# An antibody Fv against ribosomal protein bL17

The target is bL17, a protein of the large ribosomal subunit, from Buchnera aphidicola subsp. Baizongia pistaciae. The site consists mostly of loops, bordered by helix and strand residues.

Target sequence: MRHRKIGRRFNKSATHVKAMLKNMVCSLFRYEMIKTTVSKAKELRRVAEPLITCAKIDSVANRRLVFSRIRDNKIVFKLFRDLGPHFLGQFGGYTRILRCGFRSGDQAPMAYIQLINRVKNKKELVYKK

Starting Fv: VH: QVQLQESGPGLVKPSETLSLTCTVSGFSLTDLNMHWVRQAPGKGLEWLGVINNEGGTYYNTPFTSRLTISVDTSKNQFSLKLSSVTAADTAVYYCARLLGGGPSHWGQGTLVTVSS VL: EIVLTQSPDFQSVTPKEKVTITCRASQAISKYLHWYQQKPDQSPKLLIKHSSELLSGIPSRFSGSGSGTDFTLTINSLEAEDAATYYCQQLVSKPVTFGQGTKLEIK

Structure prediction before any mutation:
């Protein structure tokens, strides 16, 4: 027996959300600061911080685990060469969420999410919805 | 720019609780992992524990039953409490910001003597 | 827990000589070893991070090398002001650990 017609269509919505979070994680690691809704920033933190923790120890197993979550070799390389070693001595709390007003139209609360203790690369702010 | 300063009583009686404060300036506590390290006179450096910016803590194994590290963000302060002290706890106590890819900052240290 | 073992514990050294201090980790830590200098009644001062990266303001006579489990700190021409105790440190895993220290004195 089918559960609901809407339930079957949510596979596309769940797949879209998963792809969106993967892209946002890559953007966060690439640009180190992005703008999004507060709710998306909180979800992004839950996904991104374990990847940084994993990258503190460069092993074949950890590279494979991170690659299974992020299918971008450049971002995996940055995680293990730069971000992981940078955050040695820091145990969780690698990101900060800063509220920054509301989006026009639907008035969604907006925030920046950034990697903390990074000073060297503020070339461009990347907006993500 | 970043400054860390330990403070607290220099003398503590055996079996009582050692209590120290680390005051932070020039840095946002919301970004901070704070480490505590001690050094007995003439001895090496001994890591005690860490608190992250979310209040999560990790204590070195010998201290898990006696050590409490906490943060008061309204005062830009971290606290260390070590219960049931003995003469073996006599040391210079440091708070420190330790980061693999960034600068390392140490307070000046404060000597705590455990004596009757 | 990752144990760091330094050698020697103590060394008396003539000025202008080359000094080598070693640190061995009980597990591989890649290049992620730090070196500190501590003079009497002072806080530890970071000299080298990640095995070989010399911090700004540290004299070029200091250098570091190594990866995996075996690391060295070298002072190429010892000066009187280098008399101090030296510690290696790892931040790779909890608990954070230090070597037992190497005290350098001037003859």
């Amino acid at each position: 027996m089918r559960h609901r017609k809407i339930g079957r269509r949510f596979n596309k919505s769940a797949t879209h959300v998963k792809a969106m979070l993967k892209n946002m994680v890559c953007s966060l690691f690439r640009y180190e600061m992005i703008k999004t809704t507060v709710s998306k920033a909180k979800e992004l933190r839950r996904v991104a911080e374990p990847l940084i923790t994993c990258a503190k120890i460069d092993s074949v197993a950890n590279r494979r685990l991170v690659f299974s979550r992020i299918r971008d070799n450049k971002i995996v390389f940055k995680l293990f060469r730069d971000l992981g070693p940078h955050f040695l001595g820091q145990f969780g709390g690698y990101t900060r969420i800063l509220r920054c007003g509301f989006r026009s139209g639907d008035q969604a609360p907006m925030a920046y999410i950034q990697l903390i203790n990074r000073v060297k690369n503020k070339k461009e702010l990347v907006y993500k919805k | 720019q970043v400054q860390l300063q330990e403070s607290g009583p220099g003398l503590v009686k055996p079996s009582e609780t050692l209590s120290l404060t680390c005051t932070v300036s020039g840095f946002s506590l919301t970004d901070l992992n704070m480490h505590w390290v001690r050094q007995a006179p003439g001895k090496g450096l001994e890591w005690l524990g860490v608190i992250n910016n979310e209040g999560g803590t990790y204590y070195n194994t010998p201290f898990t039953s006696r050590l409490t590290i906490s943060v008061d963000t309204s005062k830009n302060q971290f606290s260390l409490k070590l219960s049931s002290v003995t003469a073996a706890d006599t040391a210079v106590y440091y708070c420190a910001r330790l980061l693999g890819g960034g600068p390392s900052h140490w307070g000046q240290g404060t000597l705590v003597t455990v004596s009757s | 827990e990752i144990v760091l073992t330094q050698s020697p514990d103590f060394q008396s050294v003539t000025p202008k000589e080359k000094v080598t201090i070693t640190c061995r980790a009980s597990q591989a830590i890649s290049k992620y070893l730090h070196w500190y200098q501590q003079k009497p009644d002072q806080s530890p001062k970071l000299l080298i991070k990640h095995s070989s990266e010399l911090l700004s303001g540290i004299p070029s006579r200091f250098s570091g090398s190594g990866s995996g489990t075996d690391f060295t700190l070298t002072i190429n021409s010892l000066e009187a002001e280098d008399a101090a105790t030296y510690y290696c440190q790892q931040l790779v895993s909890k608990p954070v650990t230090f070597g037992q220290g190497t005290k350098l004195e001037i003859k």

Heavy and light chain residues carry H: and L:, target residues have no prefix, and numbering is sequential along each chain. The site centers on the stretch from Pro85 to Arg96. All structures here are predicted, and every judgment of binding is computed from them rather than measured.

## Around Phe91

Step 1 combines H:V50F, H:L98R and L:K94M. H:Val50 and L:Lys94 both rest against Phe91, while H:Leu98 grazes Leu88 and Gly89. Should these swaps be adopted, the target is predicted to be held far more weakly. No reliable pose emerges, so there are no new contacts to interpret. Crowding around Phe91 is one possible cause. The starting design remains the current lead.

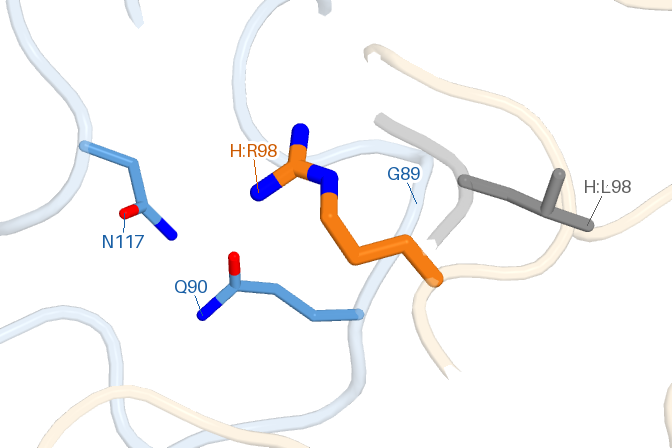
H:L98R near Gly89, Gln90 and Asn117, with the old side chain gray, the new one orange and target residues blue. Dashes in these pictures mark polar contacts in a single prediction; the discussion ignores those that don't recur across predictions.

Step 2 tries H:Y58H, where the tyrosine has no consistent target contact. The swap makes predicted binding stronger. H:His58 lies against Phe91 and hydrogen-bonds to its backbone, while H:Asn52 gains contact with Gly92 and H:Asn53 with Ile116. The smaller ring probably places a nitrogen where the backbone can use it. This variant becomes the current lead.

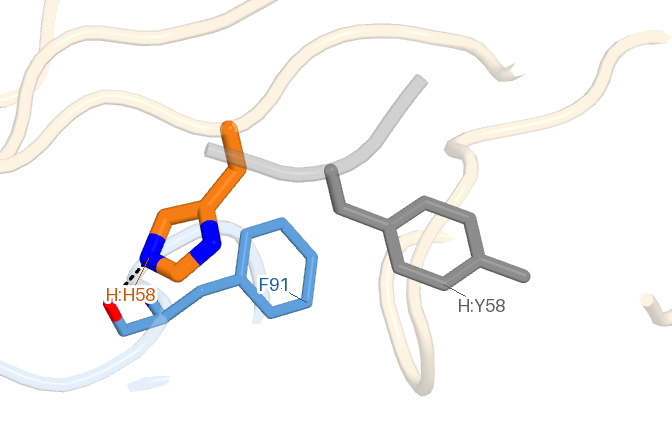
H:Y58H beside Phe91.

## CDR-L1 and CDR-H3, from Pro85 to Asn117

Step 3 brings H:E54A, L:Y32I and L:S93Y. H:Glu54 forms a salt bridge with Arg45 and touches Gly93, but sits near the like-charged Glu49. L:Tyr32 covers Pro85 and Leu88, and L:Ser93 brushes Phe91. Against the target, the set makes for a much worse predicted binder. H:Ala54 loses contact, L:Ile32 keeps only Leu88, and L:Tyr93 reaches Ile57. Losing the salt bridge may outweigh any relief from repulsion, though no swap is isolated.

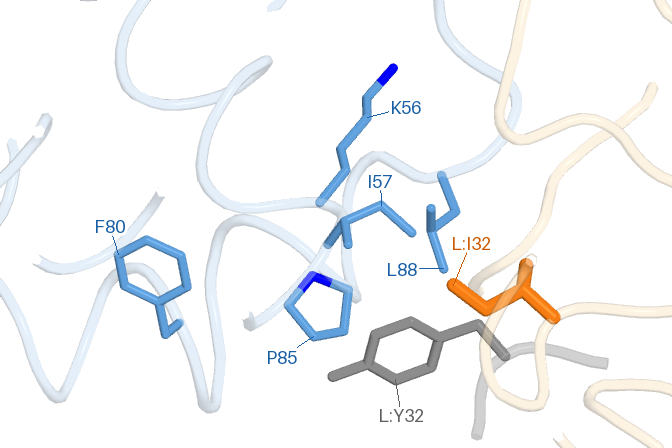
L:Y32I with Lys56, Ile57, Phe80, Pro85 and Leu88.

Step 4 tests H:G101Q, L:Y32A and L:L54G. H:Gly101 shares a backbone hydrogen bond with His86, L:Tyr32 leans on Pro85 and Leu88, and L:Leu54 has no regular partner. With these swaps adopted, the target is expected to be held more tightly. H:Gln101 both packs against His86 and hydrogen-bonds to it, and L:Ala32 retains Leu88. L:Ser30 now meets Asp58, and L:His50 meets Pro85, perhaps because removing the ring lets neighbors settle closer. L:Gly54 stays out of contact. All three swaps enter the current lead and share the credit.

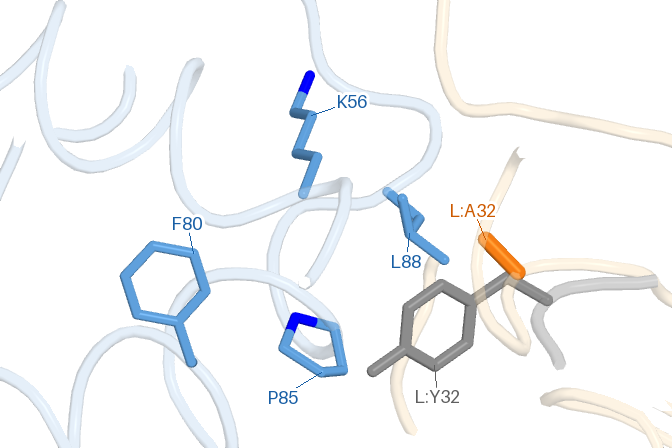
L:Y32A with Lys56, Phe80, Pro85 and Leu88.

Step 5, H:R97T, replaces an arginine that hydrogen-bonds to Asn117. It makes modelled binding weaker. Threonine makes no lasting contact, and H:Asn53 lets go of Thr95 and Ile116, although other contacts appear at Phe91 and Gly93. Arginine's reach seems necessary to meet Asn117.

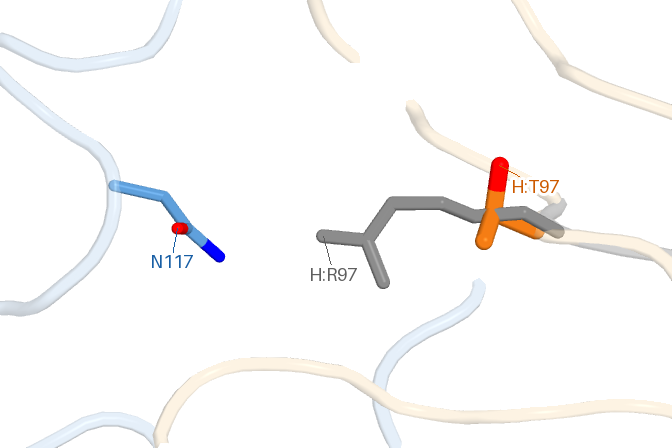
H:R97T beside Asn117.

Step 6 groups H:Q101G, L:L33A and L:S93K. H:Gln101 engages His86, L:Leu33 has no stable target contact, and L:Ser93 skims Phe91. The group makes for a worse binder in the prediction. H:Gly101 bonds to the His86 backbone while H:Gly100 loses its own such bond, and L:Lys93 only grazes Ile57 and Phe91. The cost could lie in lost His86 packing or in poorer support beneath CDR-L1.

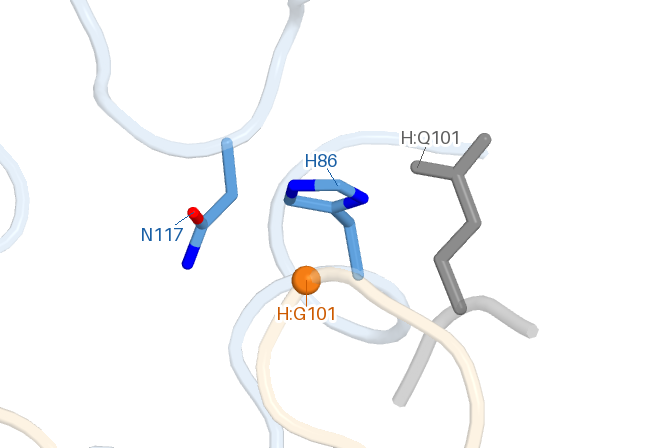
H:Q101G with His86 and Asn117, the old binder overlaid on the new pose.

## CDR-H2 and the light chain rim

Step 7 applies H:N52D, L:A28S and L:A32Y. H:Asn52 hydrogen-bonds to the Phe91 backbone, L:Ala28 lightly touches Ile57, and L:Ala32 sits on Leu88. Should these be adopted, the target is predicted to be held more weakly. H:Asp52 loses the bond and merely skirts Gly92 and Gly93, L:Ser28 disengages, and L:Tyr32 regains Pro85. Aspartate lacks asparagine's side-chain donor, which may contribute.

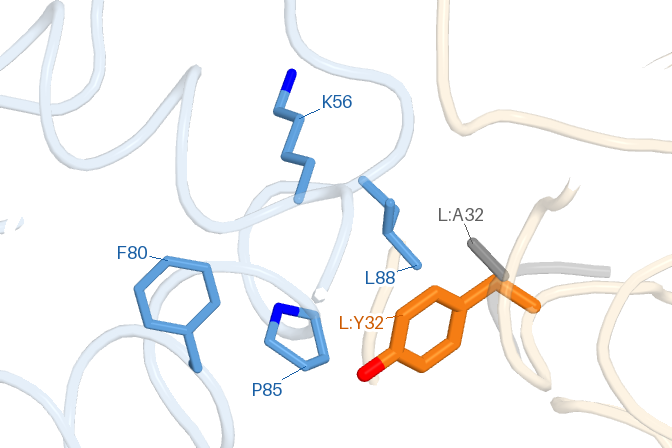
L:A32Y with Lys56, Phe80, Pro85 and Leu88.

Step 8 introduces H:H58F, L:S30T and L:H50T. In the current lead's model, H:His58 only brushes Phe91, L:Ser30 touches Asp58 and bonds to its backbone, and L:His50 lies against Pro85 and Leu88. The swaps make computed binding weaker. H:Phe58 meets Phe91, L:Thr30 contacts Ile57 and Asp58 without the hydrogen bond, and L:Thr50 reaches neither former partner. The added packing apparently fails to repay the light chain's losses.

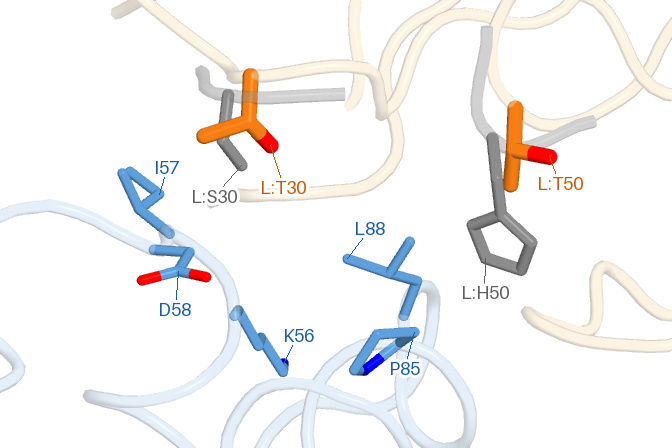
L:S30T and L:H50T with Lys56, Ile57, Asp58, Pro85 and Leu88.

Step 9 is H:N52F alone, removing the amide bonded to the Phe91 backbone. Against the target, it makes for a worse predicted binder. The ring settles on Gln90, while H:Asn33 loses its packing there and H:Asn53 leaves Gly93. H:Trp47 gains Phe91, but the extra bulk seems to disturb the neighboring polar residues.

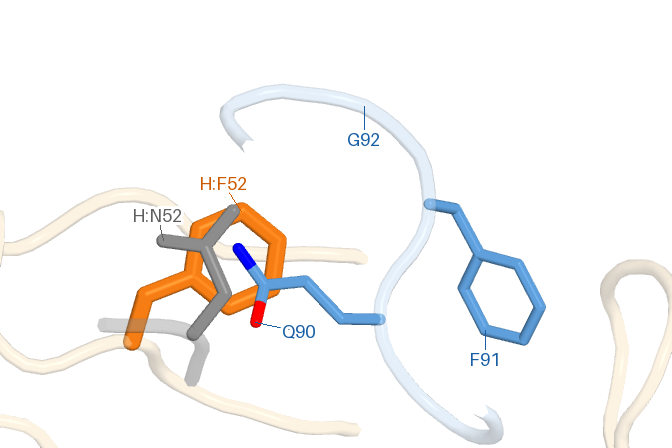
H:N52F with Gln90, Phe91 and Gly92, the old binder overlaid on the new pose.

Step 10 combines L:A32V, L:H34V and L:L91G. All three original residues touch Leu88, L:His34 only faintly, and L:Leu91 also meets Gly89 through packing and a backbone bond. If the set is adopted, the expected hold on the target is far weaker. L:Val32 keeps Leu88, L:Val34 loses it, and L:Gly91 retains only the backbone bond. L:Ser30 also releases Asp58. Stripping nonpolar cover from Leu88 is a plausible cause.

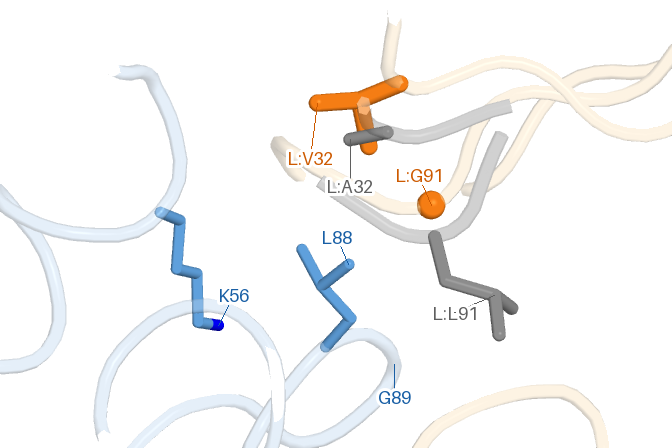
L:L91G and L:A32V with Lys56, Leu88 and Gly89.

## The heavy chain loops along His86 to Gly93

Step 11 tries H:L32I, H:Q101G and L:A28N. H:Leu32 has no persistent target contact, H:Gln101 engages His86, and L:Ala28 grazes Ile57. Together they make predicted binding stronger. The H:Ile32 backbone hydrogen-bonds to Gln90, H:Gly101 bonds to the His86 backbone, and L:Asn28 brushes Ile57 and Ser59. Isoleucine's branching may reposition CDR-H1. Since H:Q101G also appears in step 6, its companions probably decide the difference. All three carry forward in the current lead.

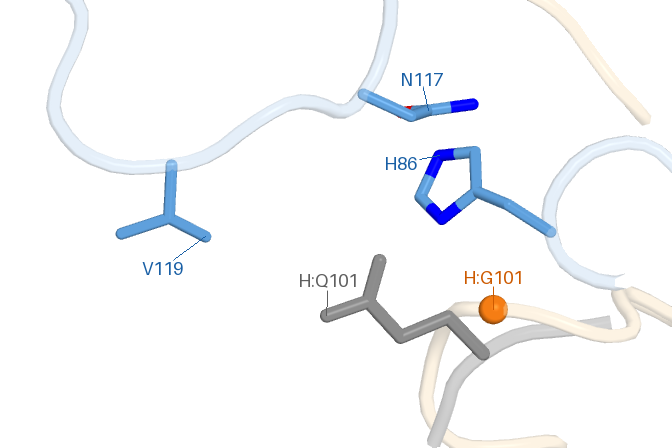
H:Q101G with His86, Asn117 and Val119.

Step 12 tests H:I32L, H:N52M and H:L99W. H:Ile32 bonds to Gln90, H:Asn52 touches Gln90 and bonds to Phe91, and H:Leu99 skims Leu88 through Gln90 and Asn117. The combination makes for an essentially unchanged binder in the prediction. Both hydrogen bonds go, but H:Met52 lies along Gln90 and Phe91, and H:Trp99 meets His86. This packing, with new bonds from H:Asp31 and H:Gly100, may balance the losses. The current lead stands.

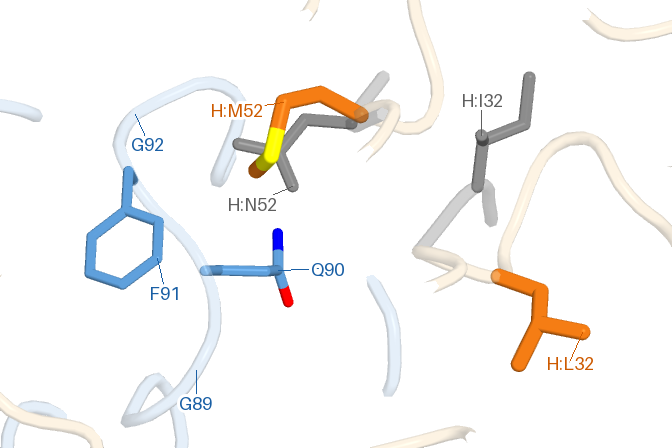
H:N52M and H:I32L with Gly89, Gln90, Phe91 and Gly92.

Step 13 groups H:N53V, L:S30T and L:A32K. H:Asn53 contacts Gly93 and Ile116, L:Ser30 touches Ile57 and bonds to Asp58, and L:Ala32 rests on Leu88. Should these be adopted, the target is predicted to be held much more weakly. H:Val53 just reaches Arg96, L:Thr30 keeps only Ile57, and L:Lys32 trades Leu88 for glancing contacts with Lys56 and Pro85. The Arg45 salt bridge and bonds to Gln90 and Phe91 also vanish, suggesting a broadly disturbed fit.

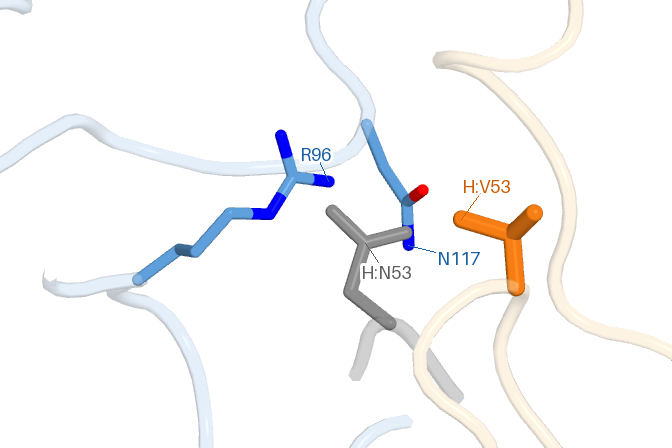
H:N53V with Arg96 and Asn117, the old binder overlaid on the new pose.

Step 14, H:N52Y, replaces the asparagine that touches Gln90 and bonds to the Phe91 backbone. It makes modelled binding weaker. Tyrosine keeps both interactions and adds packing against Phe91, so its own contacts do not explain the result. However, H:Ile32 loses its Gln90 bond and H:Asn53 leaves Gly93. As with phenylalanine, a rigid ring may displace its neighbors.

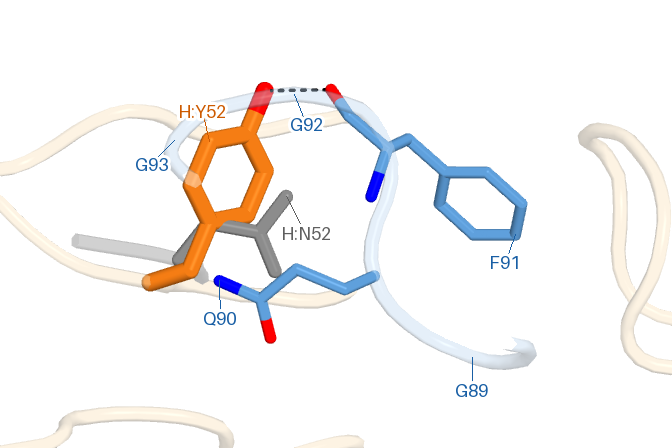
H:N52Y with Gly89, Gln90, Phe91, Gly92 and Gly93.

## The whole interface

The best design is the step 11 variant, predicted to bind far better than the start, with a confidently modelled interface. It carries H:L32I, H:Y58H, L:A28N, L:Y32A and L:L54G.

Final Fv: VH: QVQLQESGPGLVKPSETLSLTCTVSGFSLTDINMHWVRQAPGKGLEWLGVINNEGGTHYNTPFTSRLTISVDTSKNQFSLKLSSVTAADTAVYYCARLLGGGPSHWGQGTLVTVSS VL: EIVLTQSPDFQSVTPKEKVTITCRASQNISKALHWYQQKPDQSPKLLIKHSSEGLSGIPSRFSGSGSGTDFTLTINSLEAEDAATYYCQQLVSKPVTFGQGTKLEIK

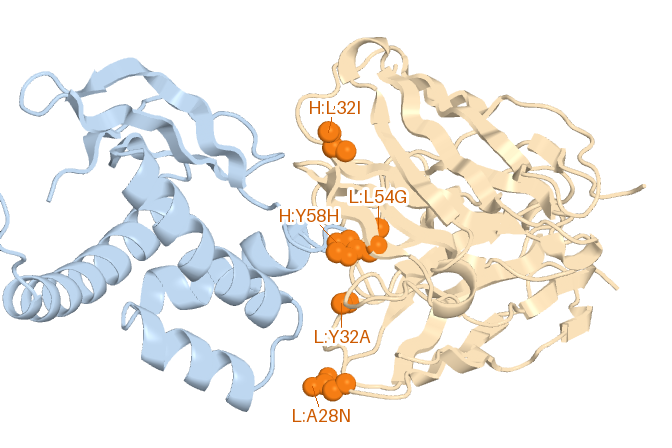
The final complex, with the target pale blue, the binder pale orange and side chains that differ from the start as orange spheres.

The predictions favor compact polar side chains that hydrogen-bond to the target's loop backbone: H:Asn33 and H:His35 at Gly89, and H:Asn52 and H:His58 at Phe91. The backbones of H:Ile32, H:Gly100 and H:Gly101 add further bonds. Nonpolar surfaces cover Leu88 (L:Ala32, L:Leu91, L:Val92) and Phe91 (H:Val50, L:Val96, the stem of L:Lys94). At the edges, acidic H:Asp31 and H:Glu54 pair with Arg96 and Arg45, long H:Arg97 reaches Asn117, L:Ser30 bonds to Asp58, and L:His50 covers Pro85.

Single swaps give the firmest guidance: favor histidine over tyrosine at H:58, keep arginine at H:97, and avoid aromatic rings at H:52, where flexible methionine may be tolerated. Less certainly, the grouped swaps argue against enlarging L:Ala32, putting threonine at L:30, replacing H:Asn53 with valine, or trimming H:Glu54, L:His50 or L:Leu91.